# Nanobody variants against Peptoniphilus PerR

The target was the peroxide-responsive repressor PerR from Peptoniphilus, possibly a single domain of it.

Target sequence: MKNFEDILRKNNMKITKGRLALLEELNKSQVPMNTEEIFETADKDAIPSFTSLYRMLNELSDKGIIRKNLYSNGLFYYEFAGSEHRHYIVCSKCGKVSPIKECPISDFEKIAEEETGFKVIGHIVELKGLCPECQKA

Starting nanobody (VHH): EVQLVESGGGLVQPGRSLTLSCAASGFTVSTTLMGWYRQAPGKQRELVAAIYRRLIDYADSVKGRFTISRDNAKNSIYLQMNSLRPEDTALYYCAADVYGIRFLGYWGQGTQVTVSS

Predicted complex (target, then binder):
């Protein structure tokens, strides 16, 4: 279990019930969560409005405590930055998101560095498919 | 190009109603945090209402009187303002967080609402 209070202190952020509740929700999740999903599952006393949640998500993302990624459905998804590097597949019919444990593109990053001279510092990979339920039509 | 164009402001008597519209282009409203803000003379800009997917927030001062809504087909949001009071007098802005870079980073020009006898 991560020590969220220490993480907030190291980043010069006040320890609040809202920030702790948000980090706990992201730490418990096995997949990235969008703002709506976090708001629906979080303690409403700790996070009473979605605009305050949205602001906290941006603050934590700016500090590098959580990662923020734009998915092809047009929504931002968030995950704890201390999480293992993962990729995800999205059902093109129902929107279900499933994690993929292995990162398949590290060799491609080397090729890109050699070709362009850039230092690659990250990547975003989104796969689209049909979940087992949607395959049954 | 991102554009937000407000309309529907005007002069109305206390107790009456007004509907503000914000037509958006260059992005999709259905997946974007959008909101209405207002600024009265000499005051700081304040949130009136915000909408993100199914989530809606209202300022306490307008709850029960104002309603934010979205029409995805017209790529627009609206603010229905009922039981208007003189203190609702302000320049009303439509705002959006289009790229998620900062909270509500895009703004329209504003539409004036004046509530007076």
């Amino acid at each position: 279990m991560k020590n969220f209070e220490d993480i907030l202190r190291k980043n010069n952020m006040k320890i609040t019930k809202g920030r702790l509740a948000l980090l706990e929700e992201l730490n418990k999740s096995q997949v990235p969560m969008n703002t709506e999903e976090i708001f629906e599952t979080a303690d409403k006393d700790a996070i009473p409005s979605f605009t305050s949640l949205y602001r906290m998500l941006n603050e934590l993302s700016d500090k590098g405590i959580i990662r923020k990624n734009l998915y092809s459905n047009g929504l931002f998804y968030y995950e704890f930055a201390g999480s293992e590097h993962r990729h995800y597949i999205v059902c093109s019919k129902c929107g279900k998101v499933s994690p993929i444990k292995e990162c398949p593109i590290s060799d491609f990053e080397k090729i890109a560095e050699e070709e362009t001279g850039f230092k690659v510092i990250g990547h975003i990979v989104e796969l689209k498919g049909l979940c087992p339920e949607c395959q049954k039509a | 190009e991102v554009q937000l164009v407000e309309s529907g402001g005007g002069l109305v008597q206390p107790g009456r109603s007004l509907t503000l519209s914000c037509a958006a282009s260059g992005f999709t409203v259905s997946t974007t945090l959008m909101g209405w803000y207002r600024q009265a003379p000499g005051k700081q800009r304040e949130l009136v209402a915000a909408i993100y997917r199914r989530l809606i927030d209202y300022a306490d001062s307008v709850k029960g009187r104002f309603t934010i809504s979205r029409d995805n087909a017209k790529n627009s949001i609206y603010l229905q303002m009922n039981s208007l009071r003189p203190e609702d007098t302000a320049l009303y802005y439509c705002a959006a967080d289009v790229y998620g870079i900062r909270f509500l980073g895009y703004w329209g020009q504003g539409t004036q609402v004046t509530v007076s006898s």

The site combined a helical surface, including target E36, F50, T51 and Y54, with strands carrying K68, L75 and F76. The binder's CDR2 lay mainly along the helices, while CDR1 and CDR3 reached both regions. All structures were modeled, and every binding outcome was predicted from them rather than measured. Numbering is sequential along each chain, not an antibody scheme.

## Trial 1: R53L

R53L in CDR2 was predicted to be helpful and became the running best. Arginine had formed a salt bridge with target E36 and rested against L75. Leucine gave up the bridge but still contacted both, and binder Y52 gained contact with target Y54. A nonpolar side chain may have suited target L75 better.

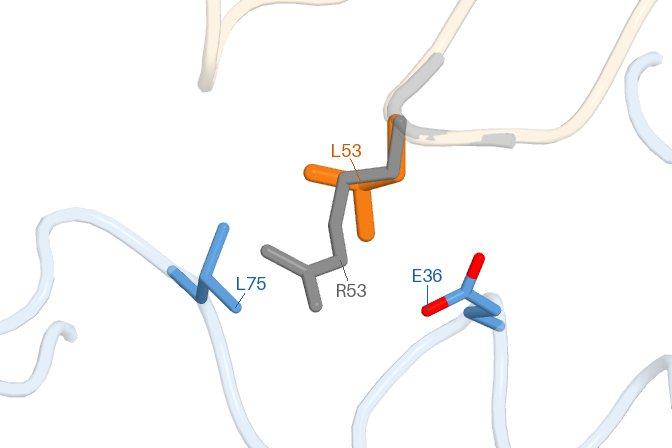
R53L beside target E36 and L75, with the old side chain gray, the new one orange and target residues blue. In every panel, a dashed line is a polar contact in that particular model; a bond that most other predictions lack is treated as absent in the text.

## Trial 2: L33W

L33W in CDR1 was predicted to destabilize the complex severely and was dropped. Tryptophan met the same target rings as leucine, F50 and Y54. With no new partner gained, its much larger ring system probably crowded a space that leucine already filled.

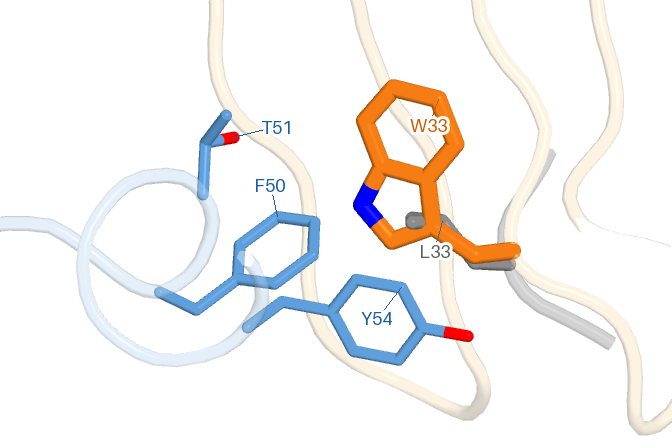
L33W with target F50, T51 and Y54.

## Trial 3: T31I/L53R

Predicted affinity was lower with T31I/L53R, so the running best stood. In CDR1, isoleucine added target G74 to threonine's contact with L75. R53 regained its salt bridge to target E36, but neighboring binder R54 lost its packing against target E36 and its bridge to E40. Undoing the first trial's mutation could account for the decline, leaving the effect of T31I unclear.

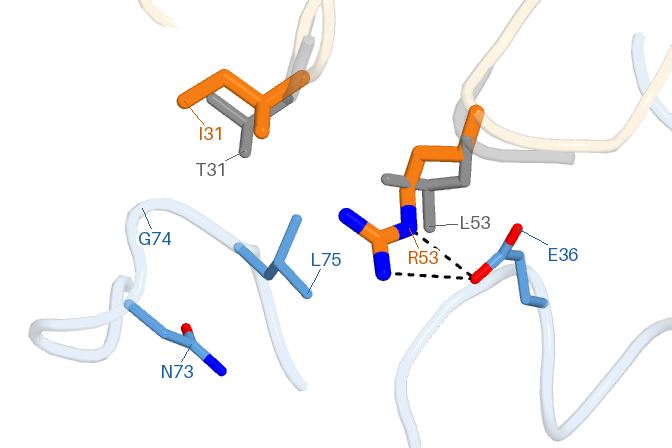
T31I/L53R with target E36, N73, G74 and L75.

## Trial 4: I51W/F103M

The I51W/F103M variant was predicted to bind far worse and was set aside. In CDR2, I51 had only grazed target F50, and tryptophan found no consistent partner. In CDR3, F103 had lain against target Y54, whereas methionine met target S92 and K128 in a different binding pose. Either mutation could have caused the shift.

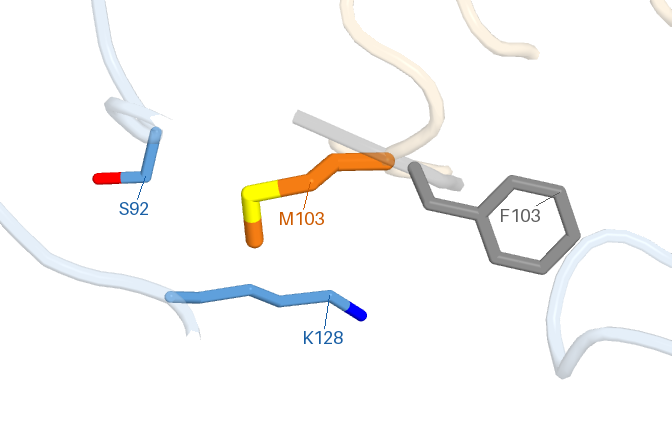
F103M near target S92 and K128, with the old binder laid onto the new pose.

## Trial 5: D57Y

D57Y in CDR2 was predicted to be very harmful and was not kept. Aspartate had nestled against target S49, F50 and T51, hydrogen bonding to the backbone of F50 and T51 and to the T51 side chain. The tyrosine variant could not be placed reliably. A small carboxylate can accept several closely spaced hydrogen bonds, which a bulky phenol probably could not reproduce.

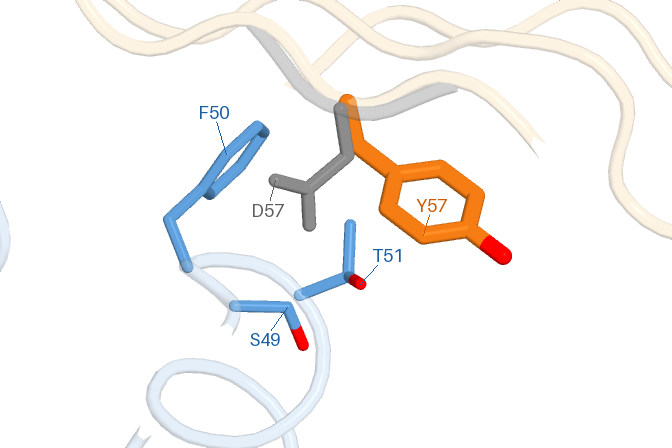
D57Y near target S49, F50 and T51, with the variant laid onto the earlier design's pose.

## Trial 6: R54S/V98P/G100Y

Predicted affinity was higher with R54S/V98P/G100Y, which became the running best. In CDR2, serine traded arginine's salt bridges to target E36 and E40 for a hydrogen bond to E36, retaining the backbone bond to it. In CDR3, Y100 kept glycine's backbone hydrogen bond to target K68 and added packing against F76, while binder F103 gained target T51. Neither valine nor proline at binder position 98 made steady contact, though proline may have stiffened the loop. No single mutation could be credited.

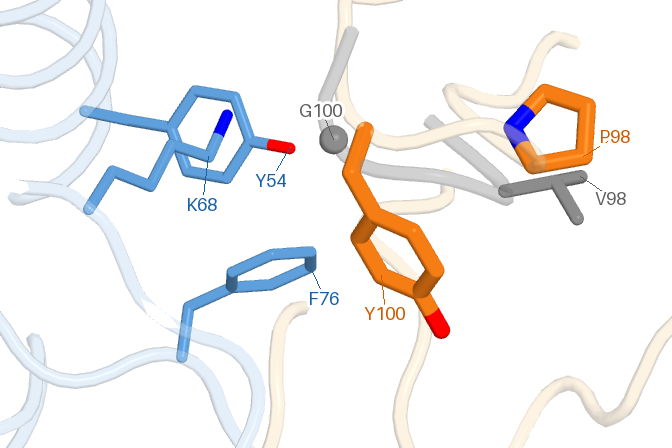
G100Y and V98P with target Y54, K68 and F76.

## Trial 7: L53V

L53V was predicted to be harmless but no improvement, so leucine stayed. The shorter valine kept contact with target E36 and no longer reached L75. That contact therefore seemed dispensable, suggesting that the first trial's gain owed more to removing arginine than to packing against target L75.

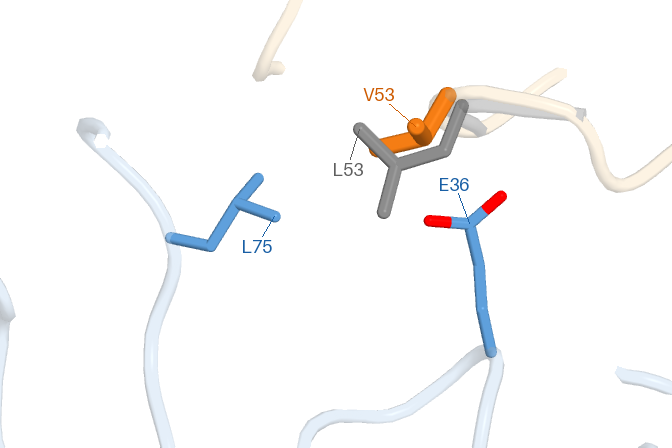
L53V with target E36 and L75.

## Trial 8: Y100L/F103G

Y100L/F103G was predicted to destabilize the complex greatly and was discarded. L100 preserved the backbone bond to target K68 and the contact with F76, and added Y54. Binder F103 had covered target T51, Y54 and R55, but glycine scarcely reached Y54, and binder Y52 also lost that partner. Removing the phenyl ring was the likelier cause, although it was not tested alone.

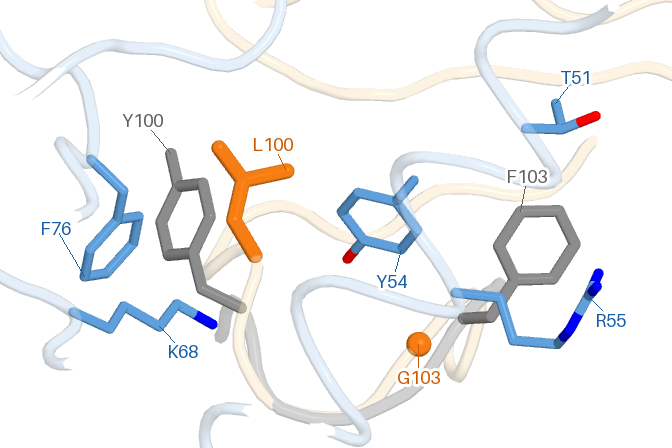
Y100L/F103G with target T51, Y54, R55, K68 and F76.

## Trial 9: D97L

With D97L in CDR3, the nanobody was predicted to bind far worse, and aspartate was retained. D97 had both touched and hydrogen bonded to target Y54, while the leucine variant gave no trustworthy pose. Leucine is similarly branched but its side chain cannot hydrogen bond, which pointed to a need for polarity here.

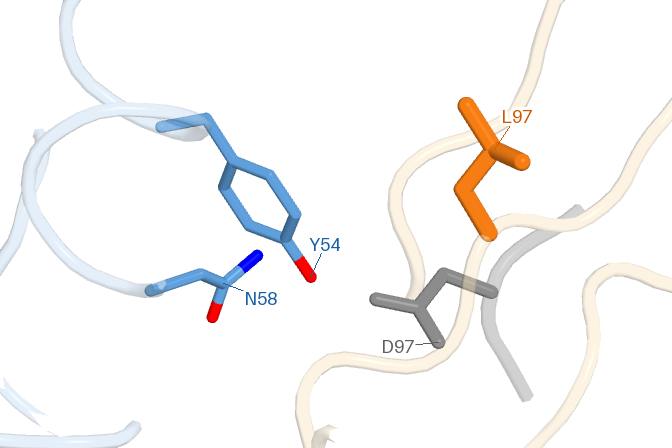
D97L with target Y54 and N58.

## Trial 10: Y100G/I101Y

Y100G/I101Y in CDR3 was predicted to stabilize the complex and was carried forward as the running best. Returning to glycine surrendered contact with target F76 but preserved the backbone bond to K68. Binder I101 had lacked a steady partner, and tyrosine only brushed target N58 and K68. These contacts did not explain the gain.

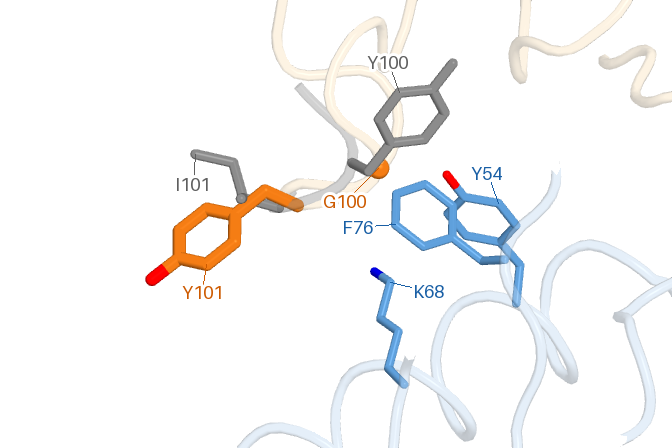
Y100G/I101Y with target Y54, K68 and F76.

## Trial 11: Y52A/S54G/F103M

Predicted affinity was far lower for Y52A/S54G/F103M, leaving the running best unchanged. Binder Y52 had spanned target T35, F50 and Y54, binder S54 had hydrogen bonded to target E36, and binder F103 had covered target T51, Y54 and R55. The variant's placement was uncertain. Losing two rings and a serine hydroxyl together plausibly removed too much of the interface.

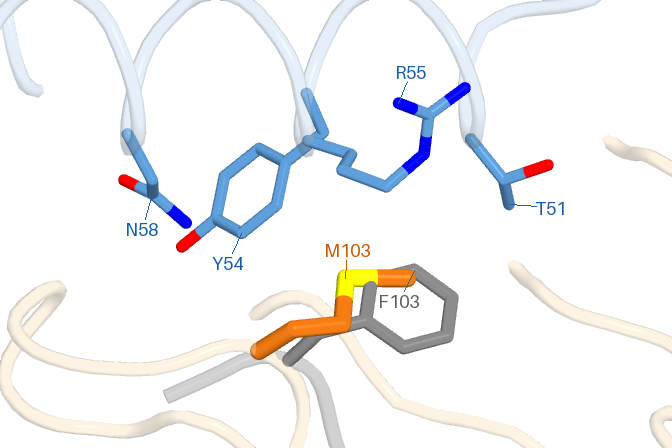
F103M with target T51, Y54, R55 and N58.

## Trial 12: T31I/Y52L

T31I/Y52L was predicted to bind about as well as the running best and was not adopted. Isoleucine again added target G74 alongside L75. Leucine retained tyrosine's contacts with target T35, F50 and Y54, so hydrophobic bulk may have sufficed at binder position 52, unless the two mutations offset each other.

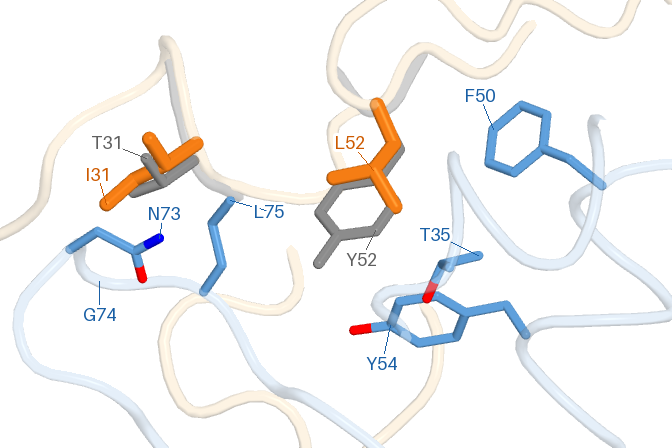
T31I/Y52L with target T35, F50, Y54, N73, G74 and L75.

## Trial 13: A50G

A50G in CDR2 was predicted to be harmful, so alanine remained. Its methyl group had pressed against target F50, which glycine hardly contacted. The cost probably came from a small gap beside that ring, or from a more flexible backbone.

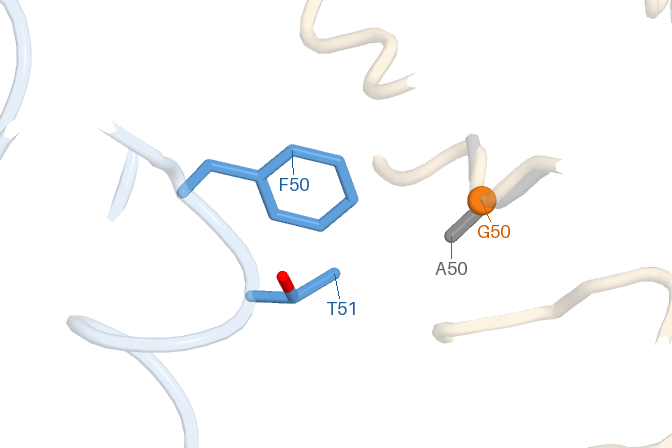
A50G with target F50 and T51.

## Trial 14: Y52A/L55S/D57M

The CDR2 combination Y52A/L55S/D57M was predicted to be highly destabilizing and was rejected. All three original residues had touched target F50, with binder L55 also lying against target T35, E36 and F39. No dependable pose emerged. Losing the hydrogen bonds of binder D57 might have been enough, as trial 5 suggested, but two sizable hydrophobic surfaces went as well.

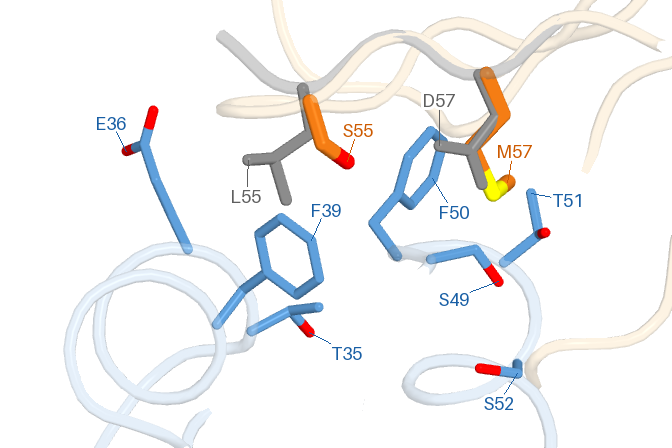
D57M and L55S near target T35, E36, F39, S49, F50, T51 and S52, with the variant laid onto the earlier design's pose.

## Trial 15: Y99F

Y99F in CDR3 left predicted affinity essentially unchanged and was not taken up. Both rings only skimmed target F76, so the hydroxyl appeared to contribute little.

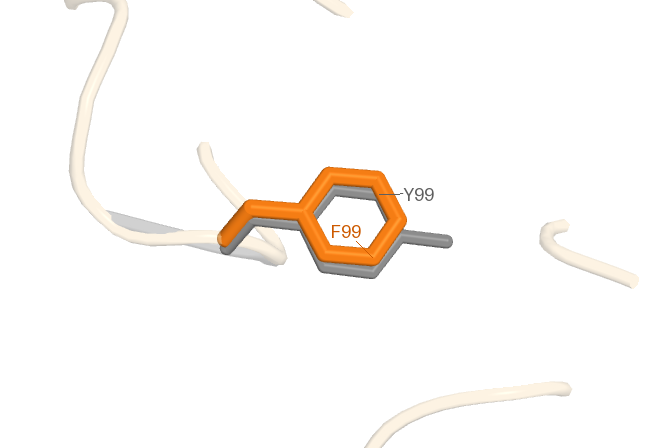
Y99F, with no target residue close enough to be drawn.

## Trial 16: L55M/F103Y

L55M/F103Y was predicted to be harmless, without displacing the running best. Methionine matched leucine's contacts with target T35, E36, F39 and F50. Tyrosine kept phenylalanine's contacts with target T51, Y54 and R55 and added a hydrogen bond to R55. That bond may merely have replaced one to water.

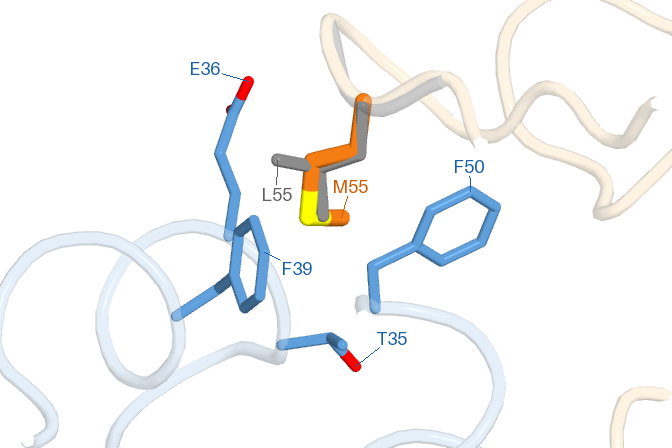
L55M with target T35, E36, F39 and F50.

## The overall best and what the target wanted

The design from trial 10, R53L/R54S/V98P/I101Y relative to the start, ranked highest. It was predicted to bind far better than the start, with a confidently modeled interface.

Final nanobody: EVQLVESGGGLVQPGRSLTLSCAASGFTVSTTLMGWYRQAPGKQRELVAAIYLSLIDYADSVKGRFTISRDNAKNSIYLQMNSLRPEDTALYYCAADPYGYRFLGYWGQGTQVTVSS

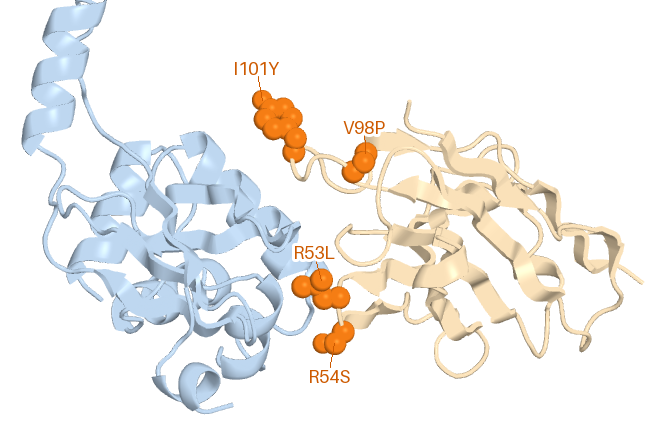
The whole final complex, with the target pale blue, the binder pale orange and side chains that differ from the start as orange spheres.

The predictions favored a close hydrophobic fit around target F50 and Y54. On the binder, that meant leucine at 33, alanine at 50, tyrosine or leucine at 52, leucine or methionine at 55, and an aromatic ring at 103, although the last three positions were varied only in combinations. They also favored two polar anchors, binder D57 against target F50 and T51, and binder D97 against target Y54.

Near target E36, the preferred designs carried leucine or valine at binder position 53 and serine at 54, despite giving up salt bridges. Binder position 100 held target K68 through its backbone, for which glycine sufficed. The predictions argued against tryptophan at 33, glycine at 50, arginine at 53, replacing either aspartate with a hydrophobic residue, and combinations that stripped the bulk from 52 or the ring from 103.